Engineer: The target is the lysozyme inhibitor LprI N-terminal domain-containing protein from Betaproteobacteria bacterium GR16-43.

Target sequence: MKTLLALLLLPAGFALAQATPEPAAPASPDPAKPLATRAEYSACLDKAEALQANRKALEVRRAAYDEGIATLQADMTAHADAGNSIDDSKKGRLASYNARGAELNGRRIRLASDATQLGKDLEDHNRRSNELKTQCGGMKVSPEDRDAVQAERAKKK

Starting minibinder: MSEDEEVIEFALRIARFMAELPALAARSGTPESRRESRERGPANVAFLAAVIYLSRQWKQFDRQ

A model of the two together, with the target as the first chain:
């Protein structure tokens, strides 16, 4: 519901991190942390790409759900207001009012089902995202392997 | 108001509207009206639970 704030909070720190002076001495490689293989690096990029696509799909479903909720709330308000002026002596109007109420209740039930399914799909996405961070976060790969994998991925387009 | 409180208040507003929705139908006394009134409470609770669950998952999603 408040998705716009996430877009406004991009950390400036990523840009400012490049202002840090490089180490004065050419560092020896970190001997405690082995380089990832080309295959490991490629698999991580594939998983990241799949998660990004899934994220885009979930954002579309979020917008559709949020619109469904907003529309239901507006229609429920209008229905309640109409109920204040229903003339009980006119059976056609009472029947129409009750039919509309049943329709709104059906929409609420469908939205509850949508929320449950969307929540399950989000939970799966969030778990996979955390697993990717664990498996691939801080991964180091040789420049040769990085360039080879990137060239290979460019050919698949 | 915290985001959790905002989500809960929103879901409660919808549940209140749905609980009051068939007041005119209840005056008719029809079997459909009575069944709908009986079933509405559990359905409202299920809706509230689903919305809260979904909101918690979006918070984790947005932190990524």
């Amino acid at each position: 519901m408040k998705t716009l704030l996430a877009l406004l909070l991009l950390p400036a720190g990523f840009a400012l991190a490049q202002a840090t002076p490089e180490p004065a001495a050419p560092a020896s490689p970190d001997p405690a942390k082995p380089l990832a293989t080309r295959a490991e690096y490629s698999a991580c990029l594939d998983k990241a790409e799949a998660l990004q696509a899934n994220r885009k799909a979930l954002e579309v479903r979020r917008a559709a759900y949020d619109e469904g909720i907003a529309t239901l709330q507006a229609d429920m308000t209008a229905h309640a207001d109409a109920g204040n002026s229903i003339d009980d002596s006119k059976k056609g109007r009472l029947a129409s009012y009750n039919a509309r109420g049943a329709e709104l209740n059906g929409r609420r039930i469908r939205l509850a089902s949508d929320a449950t399914q969307l929540g399950k799909d989000l939970e799966d996405h969030n778990r996979r995202s955390n697993e990717l961070k664990t498996q691939c976060g801080g991964m180091k790969v040789s420049p040769e392997d990085r360039d080879a994998v990137q060239a290979e991925r460019a050919k698949k387009k | 108001m915290s985001e959790d409180e905002e989500v809960i208040e929103f879901a409660l507003r919808i549940a209140r509207f749905m609980a009051e929705l068939p007041a005119l139908a209840a005056r008719s006394g029809t079997p459909e009206s009575r069944r709908e009134s009986r079933e509405r409470g559990p359905a409202n609770v299920a809706f509230l639970a689903a919305v809260i669950y979904l909101s918690r998952q979006w918070k984790q999603f947005d932190r990524q």

Analyst: Nothing here is measured in a lab: structures and outcomes alike are computed predictions.

Engineer: What does changing binder methionine 18 to leucine do?

Analyst: It is predicted to be neutral, so the starting design remains the reference. Met18, in helix 1, lies against target Met76, Asn105 and Arg108. The shorter leucine keeps only Arg108, but the binder shifts and its Phe17 and Leu21 find new contacts, which may compensate.

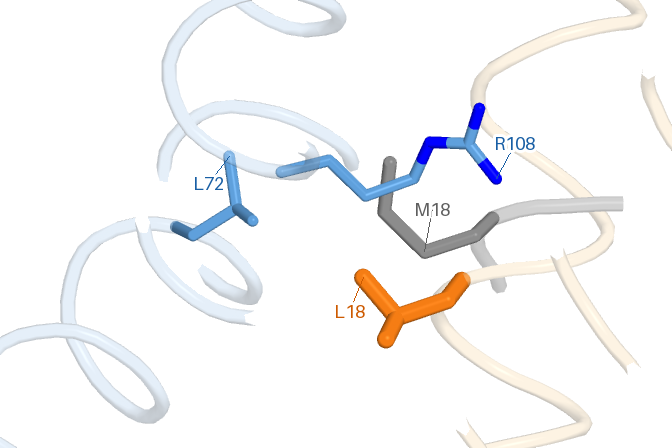
Methionine 18 to leucine near target Leu72 and Arg108, with the old binder laid onto the new pose (old side chain gray, new orange, target blue). These views use one predicted model apiece and draw its polar contacts as dashes; a bond that most other predictions lack is treated as absent in the text.

Engineer: What about leucine 24 to phenylalanine, alanine 25 to leucine, arginine 27 to glutamine and phenylalanine 47 to lysine?

Analyst: Predicted affinity decreases sharply, and the variant cannot be placed reliably. In the reference, binder Leu24 and Ala25 touch target Tyr97 and Asn98, while binder Phe47 covers target Ile69, Arg108 and Ala112. Lysine plausibly suits that greasy, arginine-flanked patch poorly, though any of the replacements could contribute.

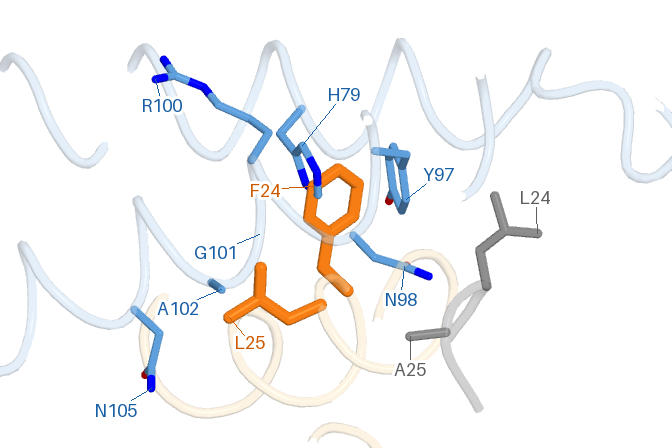
Leucine 24 to phenylalanine and alanine 25 to leucine, laid onto the earlier pose near target Tyr97 and Asn98.

Engineer: And serine 55 to asparagine, in helix 2?

Analyst: It ranks higher and becomes the reference. Neither side chain holds a steady target contact, so the cause is unclear. Elsewhere, binder Ala50 and Tyr53 gain target Ala112 and Lys120 respectively, while binder Asp62 loses its salt bridge to target Arg62.

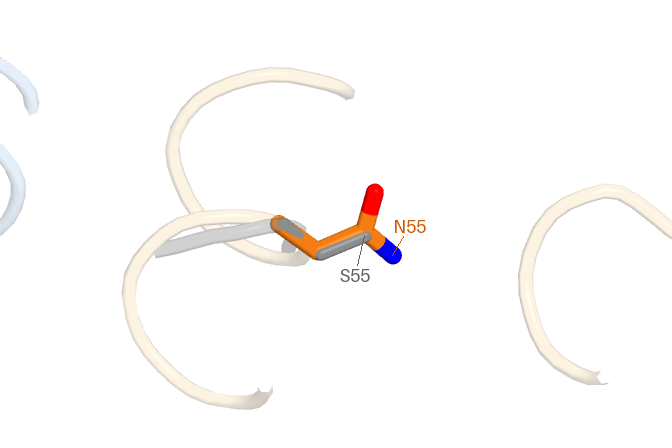
Serine 55 to asparagine, with no target residue close enough to draw.

Engineer: How do phenylalanine 10 to tryptophan and arginine 27 to lysine fare?

Analyst: They rank about level with the reference, which stays. Tryptophan keeps target Ile69 but loses Gln73, and lysine drops the salt bridge to target Asp88, suggesting that bridge is dispensable.

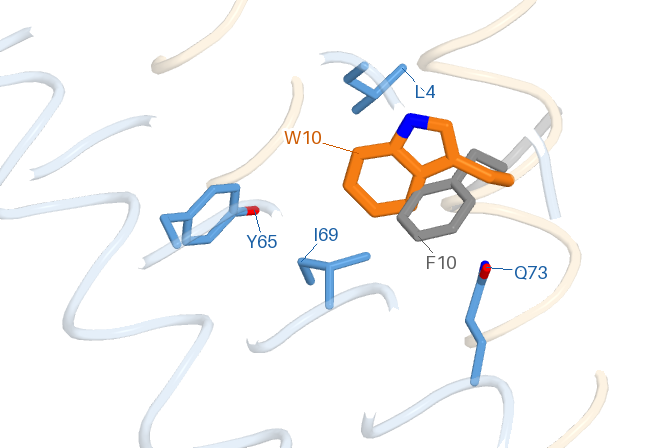
Phenylalanine 10 to tryptophan beside target Ile69 and Gln73.

Engineer: Suppose we change leucine 24 to serine, alanine 43 to tyrosine, glutamine 57 to methionine and tryptophan 58 to tyrosine?

Analyst: That variant is predicted to bind more weakly. Serine only grazes target Tyr97, and position 43 loses its backbone hydrogen bond to target Arg108. Binder Met57 preserves the old contacts and Tyr58 still meets target Arg62 and Leu122, so the first two replacements look likelier causes.

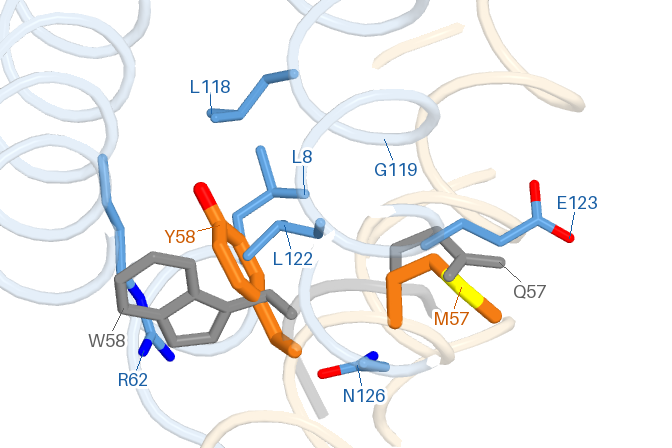
Glutamine 57 to methionine and tryptophan 58 to tyrosine near target Arg62, Leu122 and Glu123.

Engineer: Methionine 18 to valine with phenylalanine 61 to histidine?

Analyst: The pair ranks far lower, with no dependable binding geometry. Binder Phe61 normally nestles among target Arg55, Leu58, Glu59, Leu122 and His125. Histidine may be too polar there, and valine too short to span target Met76 and Arg108, but their effects cannot be separated.

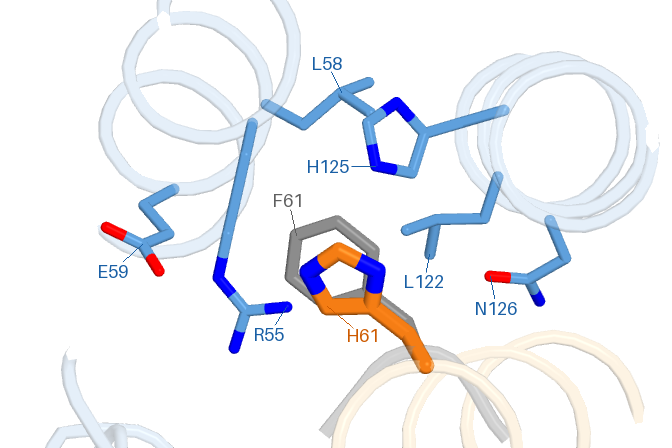
Phenylalanine 61 to histidine among target Arg55, Leu58, Leu122 and His125.

Engineer: What comes of alanine 25 to threonine and alanine 43 to glutamine?

Analyst: Predicted affinity is essentially unchanged, and neither is kept. Position 25 still just brushes target Asn98. Glutamine adds a hydrogen bond to target Asn105 and packing against Ile109, so extra contacts need not improve a design.

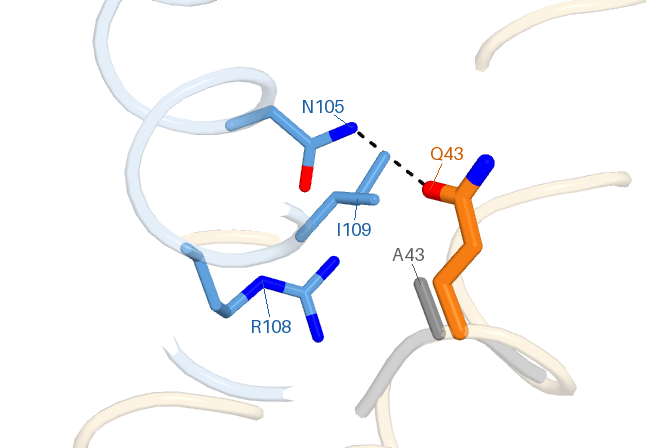
Alanine 43 to glutamine near target Asn105, Arg108 and Ile109.

Engineer: How about glutamate 3 to glutamine, valine 7 to threonine, phenylalanine 10 to leucine and glutamine 57 to alanine?

Analyst: The set is predicted to be beneficial and becomes the reference. Binder positions 3 and 7, previously unengaged, now contact target Arg62 and hydrogen-bond to Asp66, while binder Asp4 gains a salt bridge to that arginine. Leucine adds target Ala70, and alanine gives up target Glu123 and Asn126. The new polar network may explain the gain, though no replacement is isolated.

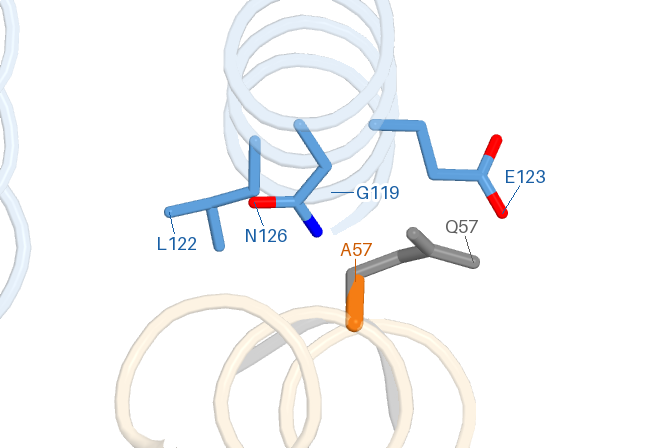
Glutamine 57 to alanine beside target Gly119, Leu122, Glu123 and Asn126.

Engineer: And leucine 54 to tyrosine?

Analyst: Predicted affinity decreases. Tyrosine retains target Tyr65, Ala115 and Leu118 and adds a hydrogen bond to Asp66. However, binder Gln3, Thr7 and Asn55, which all contact target Arg62 in the reference, let go of it. The larger ring probably disturbs that network.

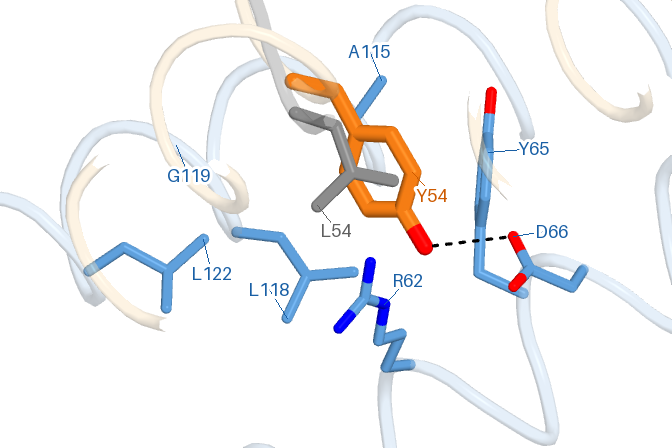
Leucine 54 to tyrosine among target Arg62, Tyr65, Asp66 and Leu118.

Engineer: What happens with glutamine 3 to asparagine, isoleucine 14 to proline, alanine 43 to aspartate and alanine 57 to arginine?

Analyst: The variant ranks lower. Binder Ile14 touches target Ile69, Leu72, Gln73, Met76 and Arg108, whereas proline keeps only Met76 and may distort helix 1. The pose shifts, binder positions 3, 4 and 7 lose their polar bonds, and aspartate hardly meets target Arg108. The new arginine's salt bridge to target Glu123 apparently cannot compensate.

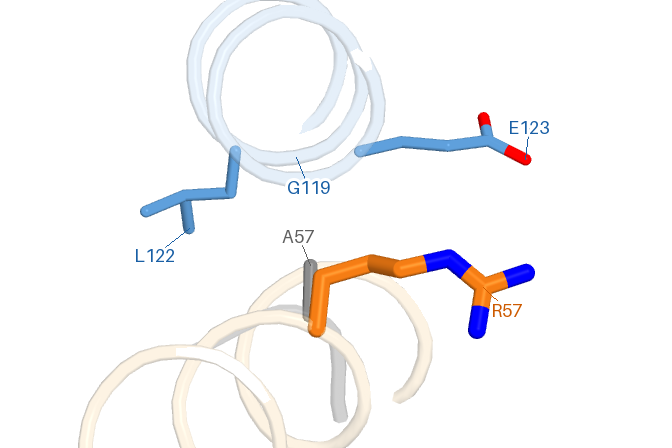
Alanine 57 to arginine near target Gly119, Leu122 and Glu123.

Engineer: Isoleucine 14 to leucine, alone?

Analyst: It is predicted to be deleterious. Leucine loses target Met76 and Arg108, and the bonds from binder Asp4 to target Arg62 and binder Thr7 to target Asp66 disappear. Since the two side chains are isomers, shape seems to matter here beyond hydrophobicity.

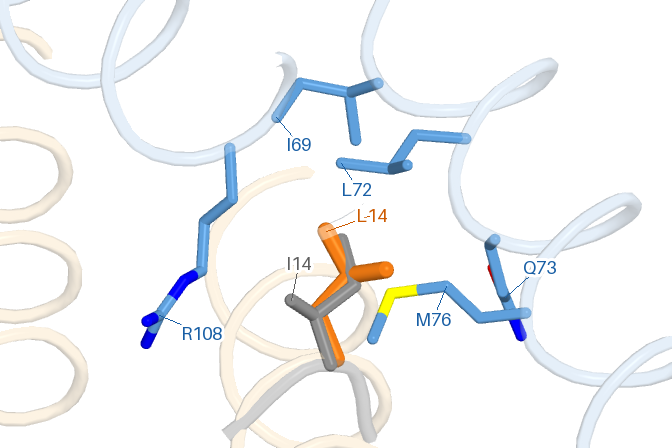
Isoleucine 14 to leucine among target Ile69, Leu72, Met76 and Arg108.

Engineer: And isoleucine 14 to leucine together with glutamine 3 to glutamate, alanine 50 to glycine and tyrosine 53 to phenylalanine?

Analyst: This also ranks below the reference. Glutamate puts a like charge near target Asp66, and glycine loses target Ala112. Phenylalanine keeps the ring's packing but, lacking the hydroxyl, loses hydrogen bonds to target Glu123 and the Gly119 and Lys120 backbone. Leucine is unfavorable by itself, so the cost of the others is uncertain.

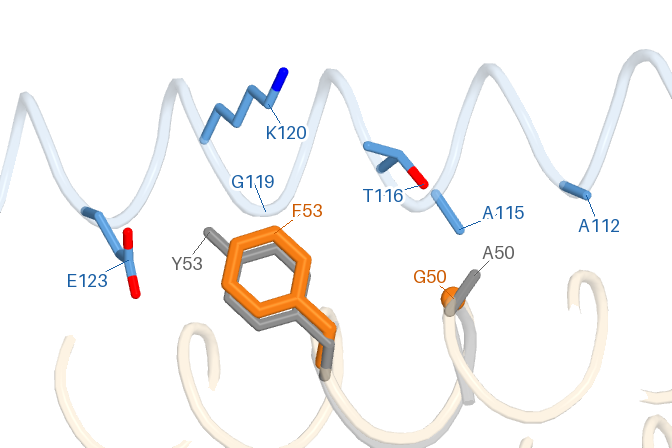
Tyrosine 53 to phenylalanine and alanine 50 to glycine near target Ala112, Lys120 and Glu123.

Engineer: What of threonine 7 to valine with valine 51 to phenylalanine?

Analyst: Weaker binding is predicted. Phenylalanine gains packing against target Tyr65, but valine lacks the hydroxyl for bonding to target Arg62 and Asp66, and binder Gln3 and Asp4 disengage too. Either the missing hydroxyl or the added bulk could be responsible.

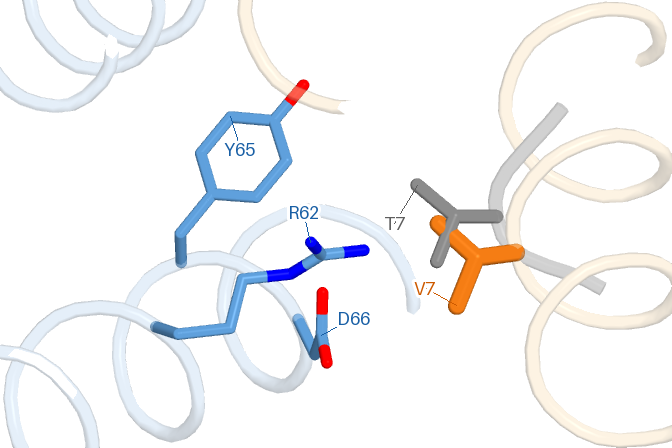
Threonine 7 to valine beside target Arg62, Tyr65 and Asp66.

Engineer: Arginine 13 to serine?

Analyst: It is predicted to be neutral, and the reference stays. Packing against target Gln73 gives way to a hydrogen bond with the same residue, seemingly an even trade.

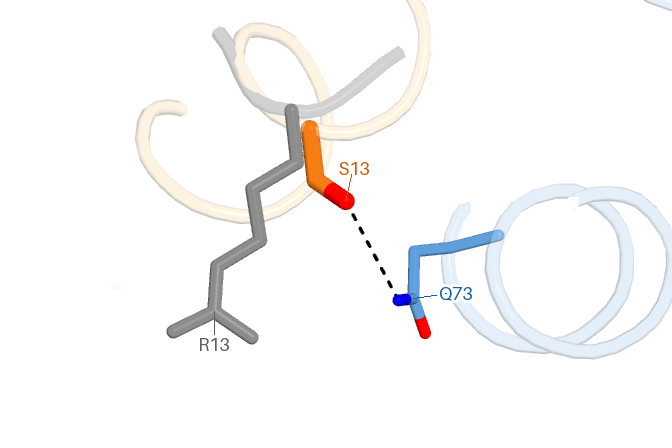
Arginine 13 to serine beside target Gln73.

Engineer: How do glutamine 3 to glutamate, arginine 13 to methionine, asparagine 44 to glutamine and leucine 54 to asparagine do?

Analyst: They rank far lower, leaving no trustworthy pose to inspect. Plausibly, asparagine is too polar for the patch at target Tyr65, Ala115 and Leu118, while glutamate repels target Asp66 where glutamine bonded to it.

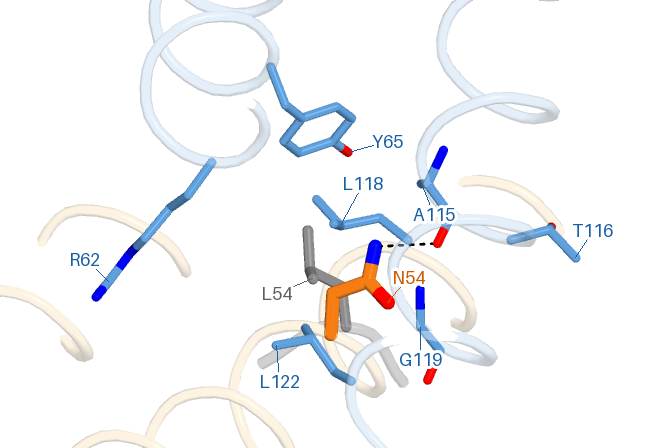
Leucine 54 to asparagine among target Tyr65, Ala115 and Leu118.

Engineer: And arginine 13 to proline with phenylalanine 61 to tyrosine?

Analyst: Predicted affinity decreases greatly. Proline still touches target Gln73, but binder Leu10 loses target Ala70 and Gln73, perhaps through strain in helix 1. Tyrosine loses target Leu58, Glu59 and the backbone hydrogen bond to Arg55, so its hydroxyl may fit poorly. Either replacement could dominate.

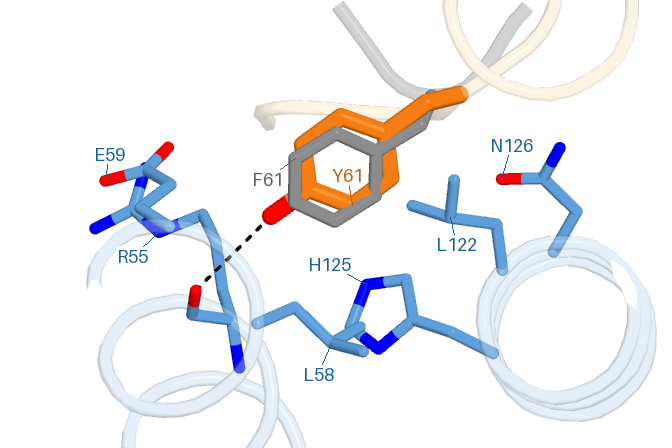
Phenylalanine 61 to tyrosine among target Arg55, Leu58, Glu59 and His125.

Engineer: What about phenylalanine 17 to leucine with alanine 43 to glutamine?

Analyst: This variant is predicted to bind more tightly and becomes the reference. Leucine keeps target Met76 while releasing His79 and Ala80. Glutamine hydrogen-bonds to target Asn105 and Arg108 and rests against Ile109. Binder Met18 also gains target Leu104, and binder Asn44 bonds to target Arg108. Gln43 was neutral alongside Thr25 in an earlier binder, so the gain may depend on leucine or on the combination.

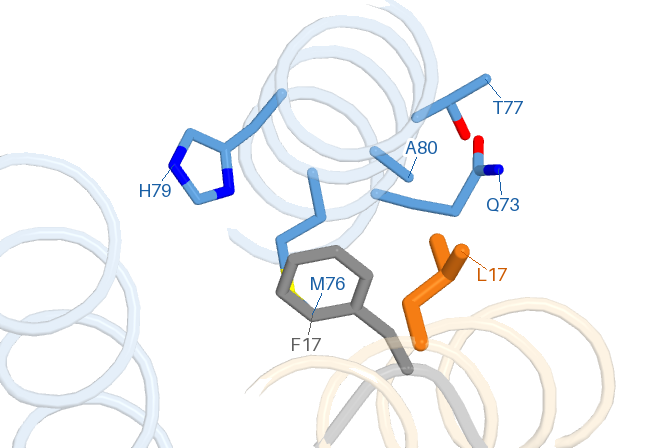
Phenylalanine 17 to leucine near target Met76, His79 and Ala80.

Engineer: Which design is best overall?

Analyst: That one, which ranks far above the start and has a confidently predicted interface. It carries Gln3, Thr7, Leu10, Leu17, Gln43, Asn55 and Ala57.

Final sequence: MSQDEETIELALRIARLMAELPALAARSGTPESRRESRERGPQNVAFLAAVIYLNRAWKQFDRQ

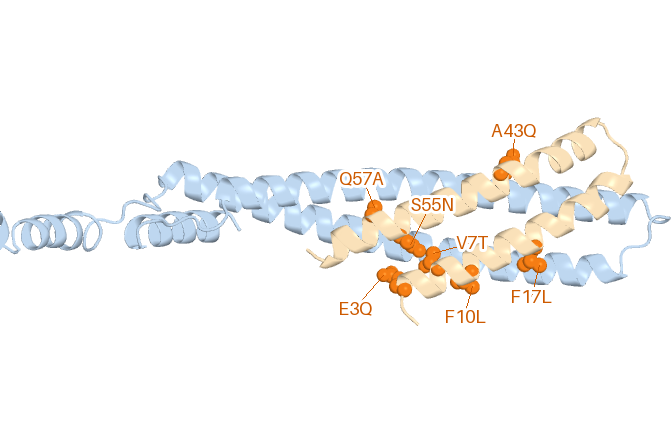
The final complex, with the target pale blue, the binder pale orange and side chains that differ from the start as orange spheres.

Engineer: So what does this target want from a binder?

Analyst: The predictions favor closely fitted hydrophobic side chains along both helices. In helix 1, binder Leu10, Ile14, Leu17 and Met18 cover the target surface around Ile69 and Met76, with isoleucine preferred over leucine at 14. In helix 2, binder Phe47, Leu54, Trp58 and Phe61 follow target Ala112, Leu118 and Leu122.

Around that core, they favor polar partners: binder Gln3, Asp4, Thr7 and Asn55 for target Arg62 and Asp66, binder Gln43 and Asn44 for target Asn105 and Arg108, and binder Tyr53 for target Glu123. Binder positions 13 and 27 tolerate some change.

Single replacements argue against leucine at 14 and tyrosine at 54. Less certainly, because they come from combined replacements, the predictions disfavor proline in helix 1, a negative charge at 3, valine at 7 and more polar side chains at 47, 54 or 61.